User: What is the target?

Advisor: It is the kringle domain of human coagulation factor XII. The site combines strands carrying aromatic side chains with loops rich in charged residues. All structures and outcomes here are computed predictions, and none is a measurement.

User: Here is the target sequence: CYDGRGLSYRGLARTTLSGAPCQPWASEATYRNVTAEQARNWGLGGHAFCRNPDNDIRPWCFVLNRDRLSWEYCDLAQC

The starting binder is this antibody Fv: VH: QITLKESGPTLVKPTQTLTLTCTFSGFSLSNSEYGLSWIRQPPGKALEWLASIFWNDNKDYNPSLKSRLTVTKDTSKNQVVLTMTNMDPVDTATYYCARYYRKSFDYWGQGTLVTVSS VL: DIQMTQSPSSLSTSVGDRVTITCRASQDITLFLAWYQQKPGKAPKLLIYDADNLQSGVASRFSGSGSGTDFTFTISSLQPEDVATYFCQQSQNSPTTFGQGTKLEIK

This is the structural model for those sequences.
Amino acid sequence: CYDGRGLSYRGLARTTLSGAPCQPWASEATYRNVTAEQARNWGLGGHAFCRNPDNDIRPWCFVLNRDRLSWEYCDLAQC
Amino acid sequence: QITLKESGPTLVKPTQTLTLTCTFSGFSLSNSEYGLSWIRQPPGKALEWLASIFWNDNKDYNPSLKSRLTVTKDTSKNQVVLTMTNMDPVDTATYYCARYYRKSFDYWGQGTLVTVSS
Amino acid sequence: DIQMTQSPSSLSTSVGDRVTITCRASQDITLFLAWYQQKPGKAPKLLIYDADNLQSGVASRFSGSGSGTDFTFTISSLQPEDVATYFCQQSQNSPTTFGQGTKLEIK
């Protein structure tokens, strides 16, 4: 589960509410390279775990929608 | 069928407080994917987001207007209320409520024109 | 706040023409851009989300592209019912902000 908006969530959830698998944060179409600051502040990295790097209402991730990059809220409950 | 409708006064005097109600159907704010947002459009100008409210009663306000705005909801009545204090002629605009879904606004009310004039 | 600048501010073309409208963000917004259509006296209608994803029920002649700071909206073959103002919206950073709009007319 995540607290508040999940800004501090560092768990291993990687599936969206629709059941889609999360895509990596560090890819050409997304954040490309995750900096040390992004890793510290937002928990980003070379993984595909659910995070909230932009102060949205809940954790989310990038997904592929018919081979197009998109994003979705994660299948992760608030504590 | 998803519908939203704005209601409230169409004429407000400077310094008065504006209260608008959005009544919606076809979805519920108990759903953790949705929110309800208020957006305004001055005549001939760009849309300006004002506030959003979500299923867990979290609220977001446009920082430039935050001191003047309050948004509340009644999930059982499918209603959201916007209050904006100290109205000024520059606040004359069409005010919309819209469903927030995934950082976008996928359904909108028809809008209500609010004129602020002496 | 992230500023969204659209180009052109107005456009007049013929039925059947390809229409291109651009939107530039003042900073990187990755893919968090939407396009809306607004007809006179009506509320906006969402056409494109996440830069290039077509909203359900929207005609296939509408498309979007781009990432980062430069985004393009295209109507492949203009129809009479496409007369409207078109807006982009960024949702990378709060507050979400909109472009000033592009008014599309038919010659």
């Amino acid at each position: 589960c995540y607290d508040g908006r999940g800004l501090s969530y560092r768990g291993l959830a990687r599936t969206t509410l629709s059941g889609a698998p999360c895509q990596p944060w560090a890819s050409e179409a997304t954040y490309r390279n995750v900096t040390a600051e992004q890793a510290r502040n937002w928990g980003l990295g070379g993984h595909a775990f659910c995070r909230n790097p932009d102060n949205d209402i809940r954790p989310w991730c990038f997904v592929l929608n018919r081979d197009r990059l998109s994003w979705e809220y994660c299948d992760l409950a608030q504590c | 069928q998803i519908t939203l409708k704005e209601s409230g006064p169409t004429l407000v005097k400077p310094t008065q407080t504006l209260t608008l109600t959005c009544t919606f159907s076809g979805f519920s704010l108990s759903n953790s994917e949705y929110g309800l947002s208020w957006i305004r459009q001055p005549p001939g100008k760009a849309l300006e987001w004002l506030a959003s409210i979500f299923w867990n009663d979290n609220k977001d306000y446009n920082p430039s207007l935050k001191s003047r705005l309050t948004v509340t909801k009644d999930t059982s009545k499918n209603q959201v209320v916007l209050t904006m204090t100290n109205m000024d002629p520059v606040d004359t605009a069409t005010y919309y409520c819209a469903r927030y879904y995934r950082k976008s606004f996928d359904y909108w009310g028809q809008g209500t024109l609010v004129t602020v004039s002496s | 706040d992230i500023q969204m600048t659209q180009s052109p501010s107005s456009l007049s073309t013929s039925v059947g023409d390809r229409v291109t409208i651009t939107c530039r963000a003042s900073q990187d917004i990755t893919l968090f851009l939407a396009w809306y259509q607004q007809k006179p006296g009506k509320a906006p209608k969402l056409l494109i989300y996440d830069a290039d994803n077509l909203q359900s029920g929207v005609a296939s002649r509408f498309s979007g592209s781009g990432s980062g700071t430069d985004f393009t909206f295209t109507i492949s073959s203009l129809q009479p019912e496409d007369v409207a103002t078109y807006f982009c919206q960024q949702s990378q950073n709060s507050p979400t902000t909109f472009g000033q709009g592009t008014k599309l007319e038919i010659k």

Advisor: I mark binder residues HC for the heavy chain and LC for the light chain, and unmarked residues belong to the target. Numbering is sequential along each chain.

User: The first trial is HC W55->G, replacing a tryptophan that rests against target I57 and R58. Hypothetically, would it make binding worse or better?

Advisor: Neither, by prediction, so the starting design remains the current lead. Glycine makes no lasting contact, and nearby interactions shift: HC S32 releases R58, while HC F54 meets R5. Such rearrangement may offset the missing ring.

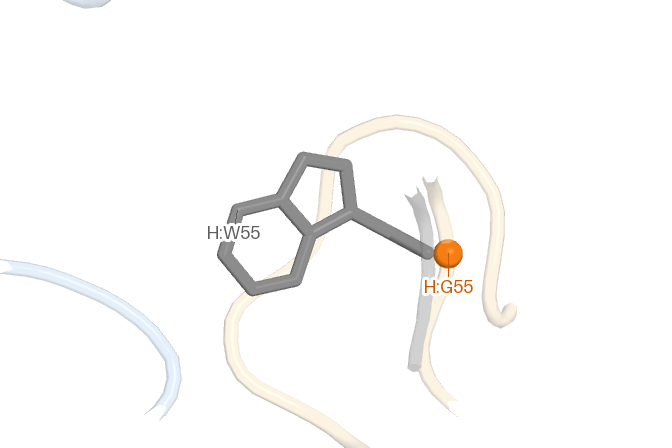
HC W55->G, with the old binder overlaid on the new pose, the old side chain gray and the new one orange; target residues, blue in other close-ups, are too distant to draw. Each close-up shows one of several predicted models, with close polar atoms joined by dashes; the text goes by what most predictions agree on, which may be fewer bonds.

User: HC K103 forms salt bridges with target D54 and D56 and touches W71, while LC L31 contacts F62 and L69. Can you tell me whether HC K103->S with LC L31->Y damages the interface?

Advisor: Yes, predicted binding suffers greatly. The binder can no longer be placed with confidence. Losing the positive charge beside two aspartates is a plausible cause, though the tyrosine could contribute.

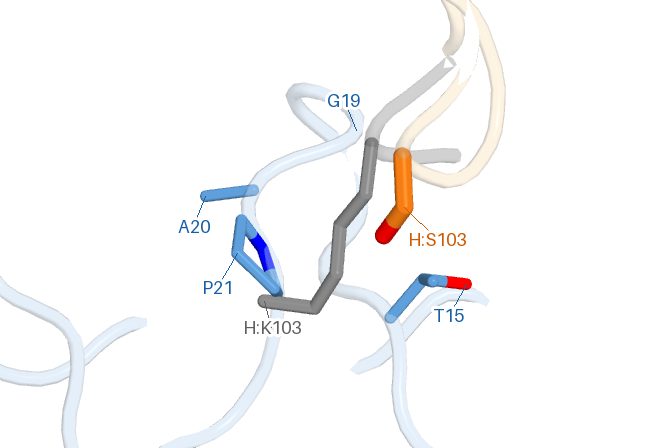
HC K103->S, with the old binder overlaid on the new pose, near target T15, G19, A20 and P21.

User: HC Y100 hydrogen-bonds to target D56, and LC N53 to N65 and the L69 backbone. What consequence does HC Y100->I with LC N53->S have?

Advisor: Essentially none for modelled binding, and neither swap is kept. Both new side chains lack steady contacts, while LC D28 gains a salt bridge to R32. The lost bonds may matter little, or that bridge may compensate.

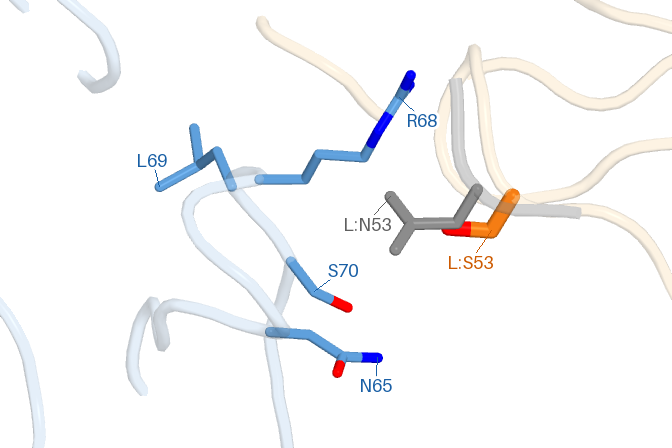
LC N53->S beside target N65, R68, L69 and S70.

User: Would HC K103->L with LC L31->A be worse or better? These again replace the lysine at target D54, D56 and W71 and the leucine at F62 and L69.

Advisor: Far worse, by prediction, and no reliable binding arrangement emerges. Leucine cannot pair with the aspartates, and alanine offers little nonpolar surface, so either swap could be responsible.

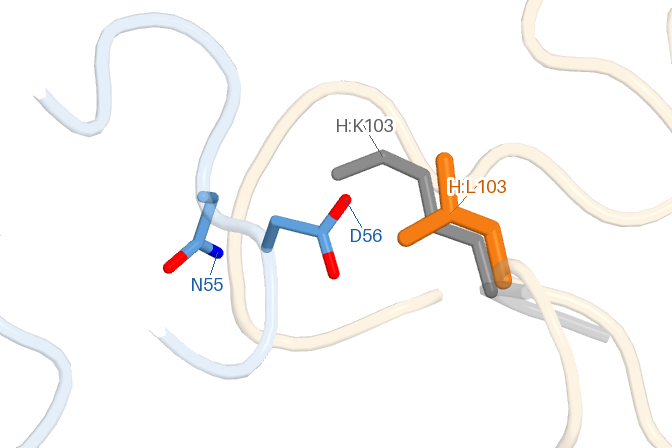
HC K103->L, with the old binder overlaid on the new pose, near target N55 and D56.

User: HC E33 lies against target L17, and LC T30 against Y31. Does HC E33->F with LC T30->K harm the interface?

Advisor: Yes, binding is expected to suffer badly. The binder's position becomes uncertain, so contacts cannot show whether the added ring, the altered charges or both are at fault.

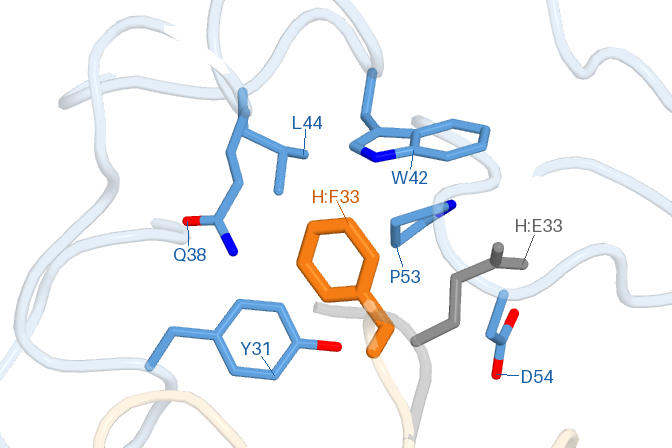
HC E33->F, with the old binder overlaid on the new pose, near target residues including Y31, W42 and D54.

User: HC S30 has no stable contact with the target. What does HC S30->D do to binding?

Advisor: Computed binding is about the same, so the starting design is still the current lead. Aspartate finds no partner either, which probably explains the tolerance, although HC Y100 loses its hydrogen bond to D56.

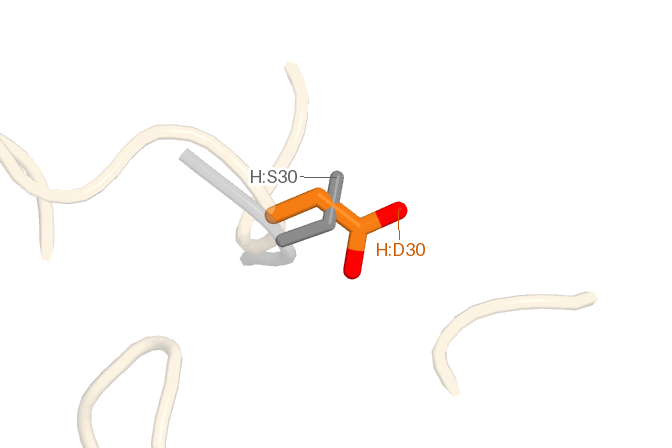
HC S30->D, with no target residue near enough to draw.

User: HC D60 forms a salt bridge with target R5, and LC T30 touches Y31. Would HC D60->S with LC T30->I make binding worse or better?

Advisor: Better, in the prediction, and both swaps enter the current lead. The serine only grazes R5 and N55, but the isoleucine nestles against target T30, Y31 and F62. HC F54 also gains R5, and HC N56 reaches Q78 and the G4 backbone, while some contacts lapse, including that of LC L31 with F62. A nonpolar branch plausibly suits the aromatic patch, but neither swap can be credited alone.

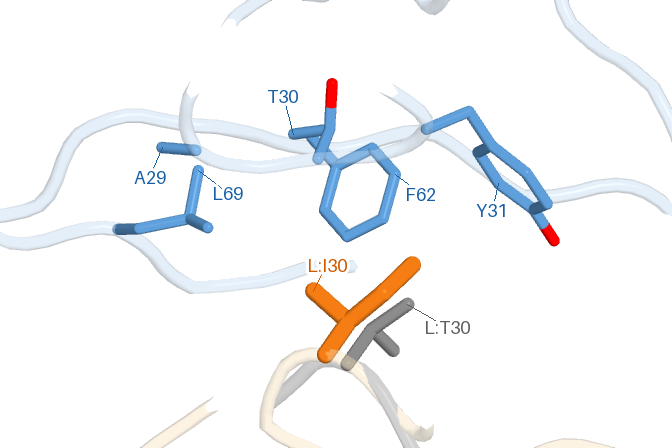
LC T30->I among target A29, T30, Y31, F62 and L69.

User: In the current lead, HC N58 sits against target G4 and R5. Does HC N58->D damage the interface?

Advisor: No, it is predicted to benefit binding, and it is carried forward. Aspartate stays against R5 and adds a salt bridge to it. Since asparagine and aspartate are nearly the same size, the charge is the likely reason.

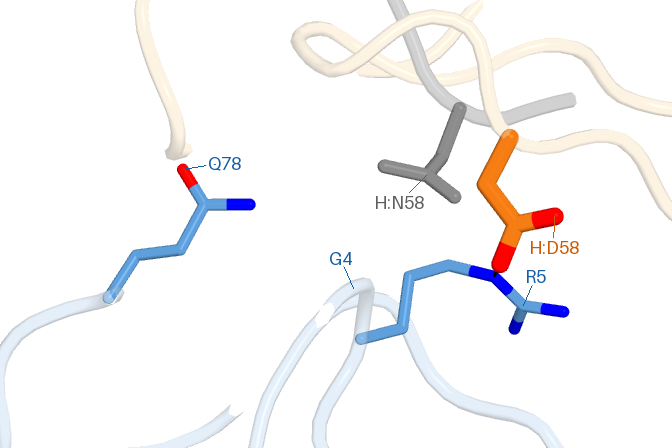
HC N58->D beside target G4, R5 and Q78.

User: LC I30 contacts target T30, Y31 and F62, and LC D52 forms a salt bridge with R68. What follows from LC I30->K with LC D52->S?

Advisor: Modelled binding becomes much weaker, so the current lead stands. The lysine keeps target T30 and Y31 but trades F62 for W42, and the serine scarcely reaches R68. A charge on the aromatic patch and a broken salt bridge could each be costly.

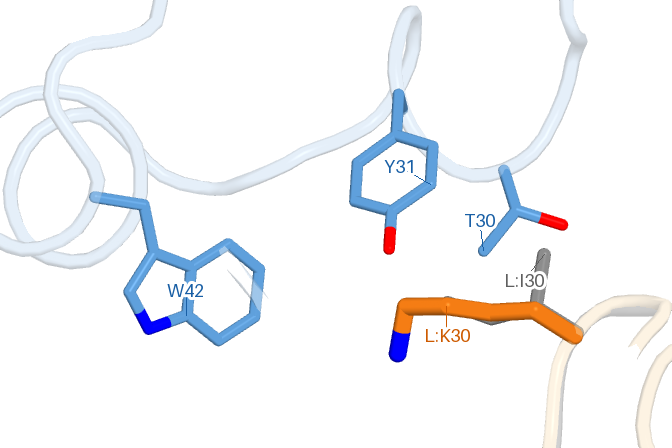
LC I30->K, with the old binder overlaid on the new pose, near target T30, Y31 and W42.

User: LC L31 now rests only on target L69. Would LC L31->F be worse or better?

Advisor: Better, as computed, and it joins the current lead. Phenylalanine spans F62, L69, S70 and W71, and elsewhere LC S94 settles against N55. The larger, flat ring probably covers this mostly nonpolar strand surface more fully than leucine does.

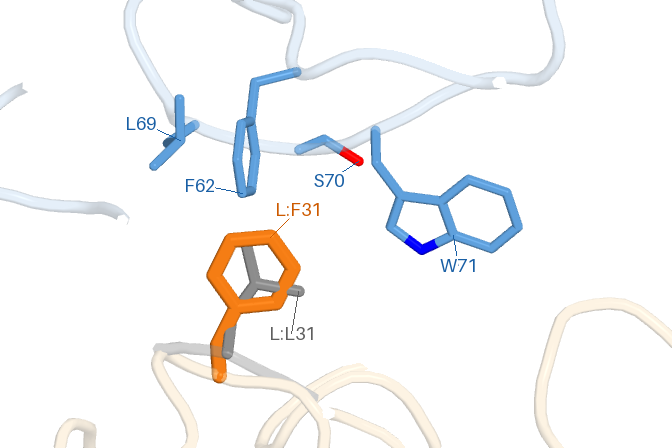
LC L31->F beside target F62, L69, S70 and W71.

User: HC F54 leans on target R5 and I57, and LC I30 on target T30, Y31 and F62. Does HC F54->D with LC I30->S hurt the interface?

Advisor: Yes, predicted binding suffers heavily, and the pair is dropped. The aspartate keeps I57 and forms a salt bridge with R5, but HC D58 loses its own, so the bridge merely moves. The serine only brushes target A29, T30 and F62. Lost nonpolar packing at either position may explain the decline.

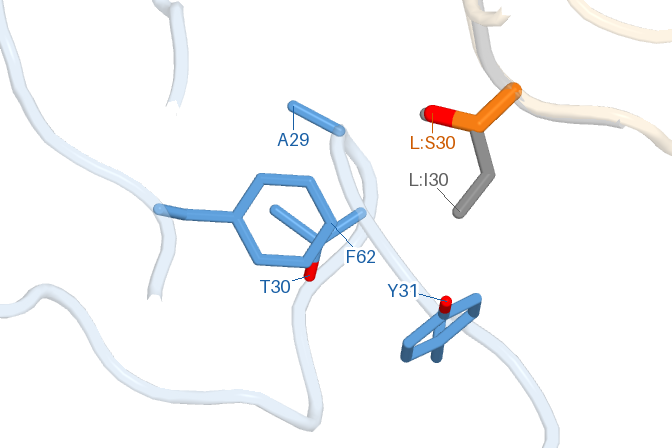
LC I30->S beside target A29, T30, Y31 and F62.

User: HC R102 touches target W71, while HC K103 bridges D54 and D56 and lies against W60 and W71. What is the effect of HC R102->M with HC K103->M?

Advisor: Expected binding becomes far weaker, with no dependable placement of the binder. Methionine retains a long side chain but no charge, which suggests that the acidic pocket needs a positive partner. The trial does not separate the two swaps, however.

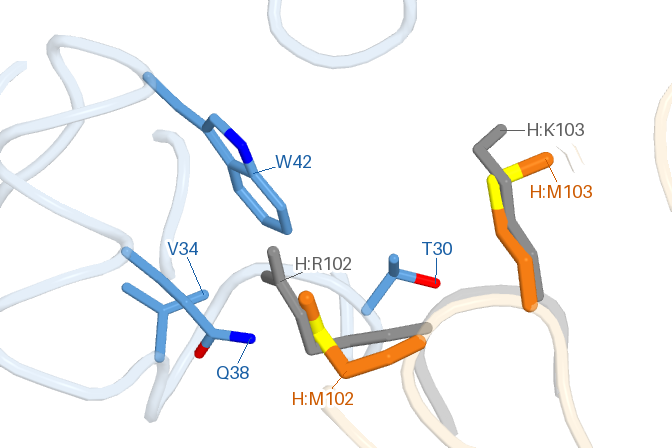
HC R102->M and HC K103->M, with the old binder overlaid on the new pose, near target T30, V34, Q38 and W42.

User: LC D50 hydrogen-bonds to target W71. Would LC D50->Q make binding worse or better?

Advisor: Neither, in the model, so it is not kept. Glutamine hydrogen-bonds to both S70 and W71, suggesting that a neutral polar group serves about as well as an acid here.

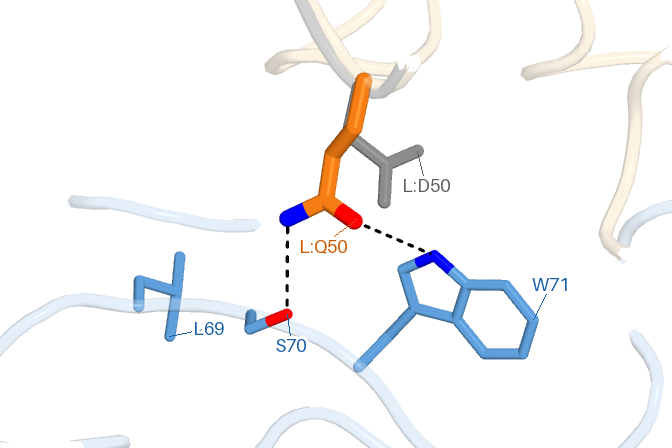
LC D50->Q beside target L69, S70 and W71.

User: HC E33 only skims target I57 in the current lead. Does HC E33->V damage the interface?

Advisor: No, binding is predicted to hold, and the current lead is unchanged. Valine rests against Y73, but this contact apparently adds little.

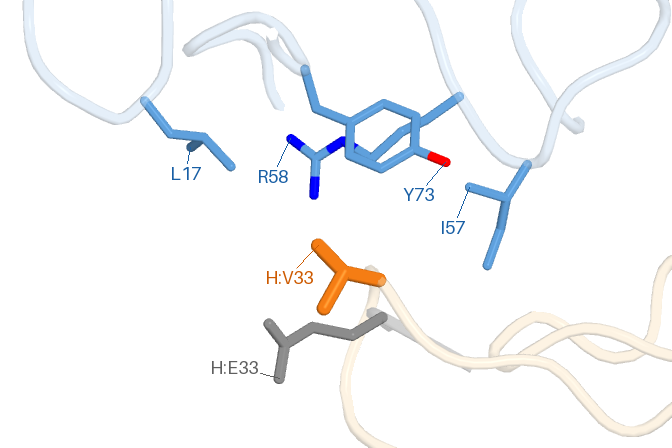
HC E33->V among target L17, I57, R58 and Y73.

User: HC W55 now lies against target I57 and Q78. What consequence does HC W55->K have?

Advisor: Computed binding is essentially unchanged, and the tryptophan stays. Lysine hardly reaches Q78, and HC N56 loses its bond to the G4 backbone. As with glycine here, the result suggests that the large ring is dispensable.

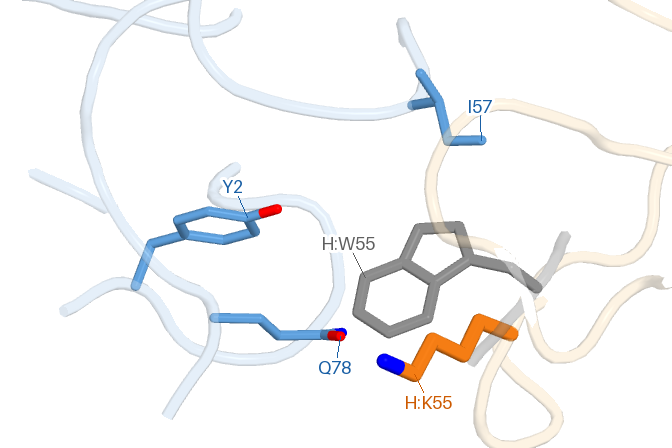
HC W55->K near target Y2, I57 and Q78.

User: HC S32 hydrogen-bonds to target R58. Would HC S32->G be worse or better?

Advisor: Neither, by prediction, so serine remains. Glycine makes only glancing contact with I57 and R58, while HC R102 picks up Y73 and LC Q92 picks up Y31. The hydrogen bond may be minor, or these contacts may make up for it.

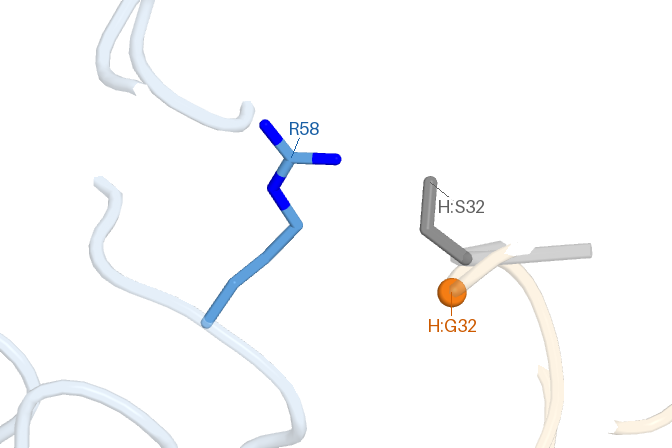
HC S32->G beside target R58.

User: Which design is best overall?

Advisor: It carries HC N58->D, HC D60->S, LC T30->I and LC L31->F. It is predicted to be far better than the start, with moderate confidence in its modelled interface.

Its sequence is: VH: QITLKESGPTLVKPTQTLTLTCTFSGFSLSNSEYGLSWIRQPPGKALEWLASIFWNDDKSYNPSLKSRLTVTKDTSKNQVVLTMTNMDPVDTATYYCARYYRKSFDYWGQGTLVTVSS VL: DIQMTQSPSSLSTSVGDRVTITCRASQDIIFFLAWYQQKPGKAPKLLIYDADNLQSGVASRFSGSGSGTDFTFTISSLQPEDVATYFCQQSQNSPTTFGQGTKLEIK

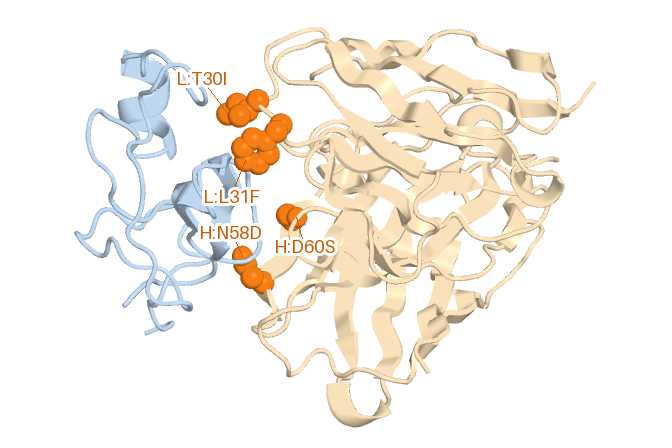
The whole final complex, with the target pale blue, the binder pale orange and side chains that differ from the start as orange spheres.

User: What does this target want from a binder?

Advisor: The predictions favor lysine at HC 103, with its charge at target D54 and D56 and its side chain against W60 and W71. Every design that replaces it fares far worse, though each also carries another swap.

They also favor nonpolar cover across target Y31, W60, F62, L69 and W71, supplied by LC I30, LC F31 and the unchanged LC F32. Acidic side chains meet the target's arginines: HC D58 pairs with R5, LC D52 with R68, and LC D28 with R32. Among these, only the gains from LC F31 and HC D58 are isolated by single swaps. HC 30, 32, 33 and 55 and LC 50 tolerate the single swaps tried without improving.

The patterns to avoid, all inferred from paired swaps, are removing the charge at HC 103, putting lysine or serine at LC 30, giving up the salt bridge to R68, and trading the ring at HC 54 for a second acid competing for R5.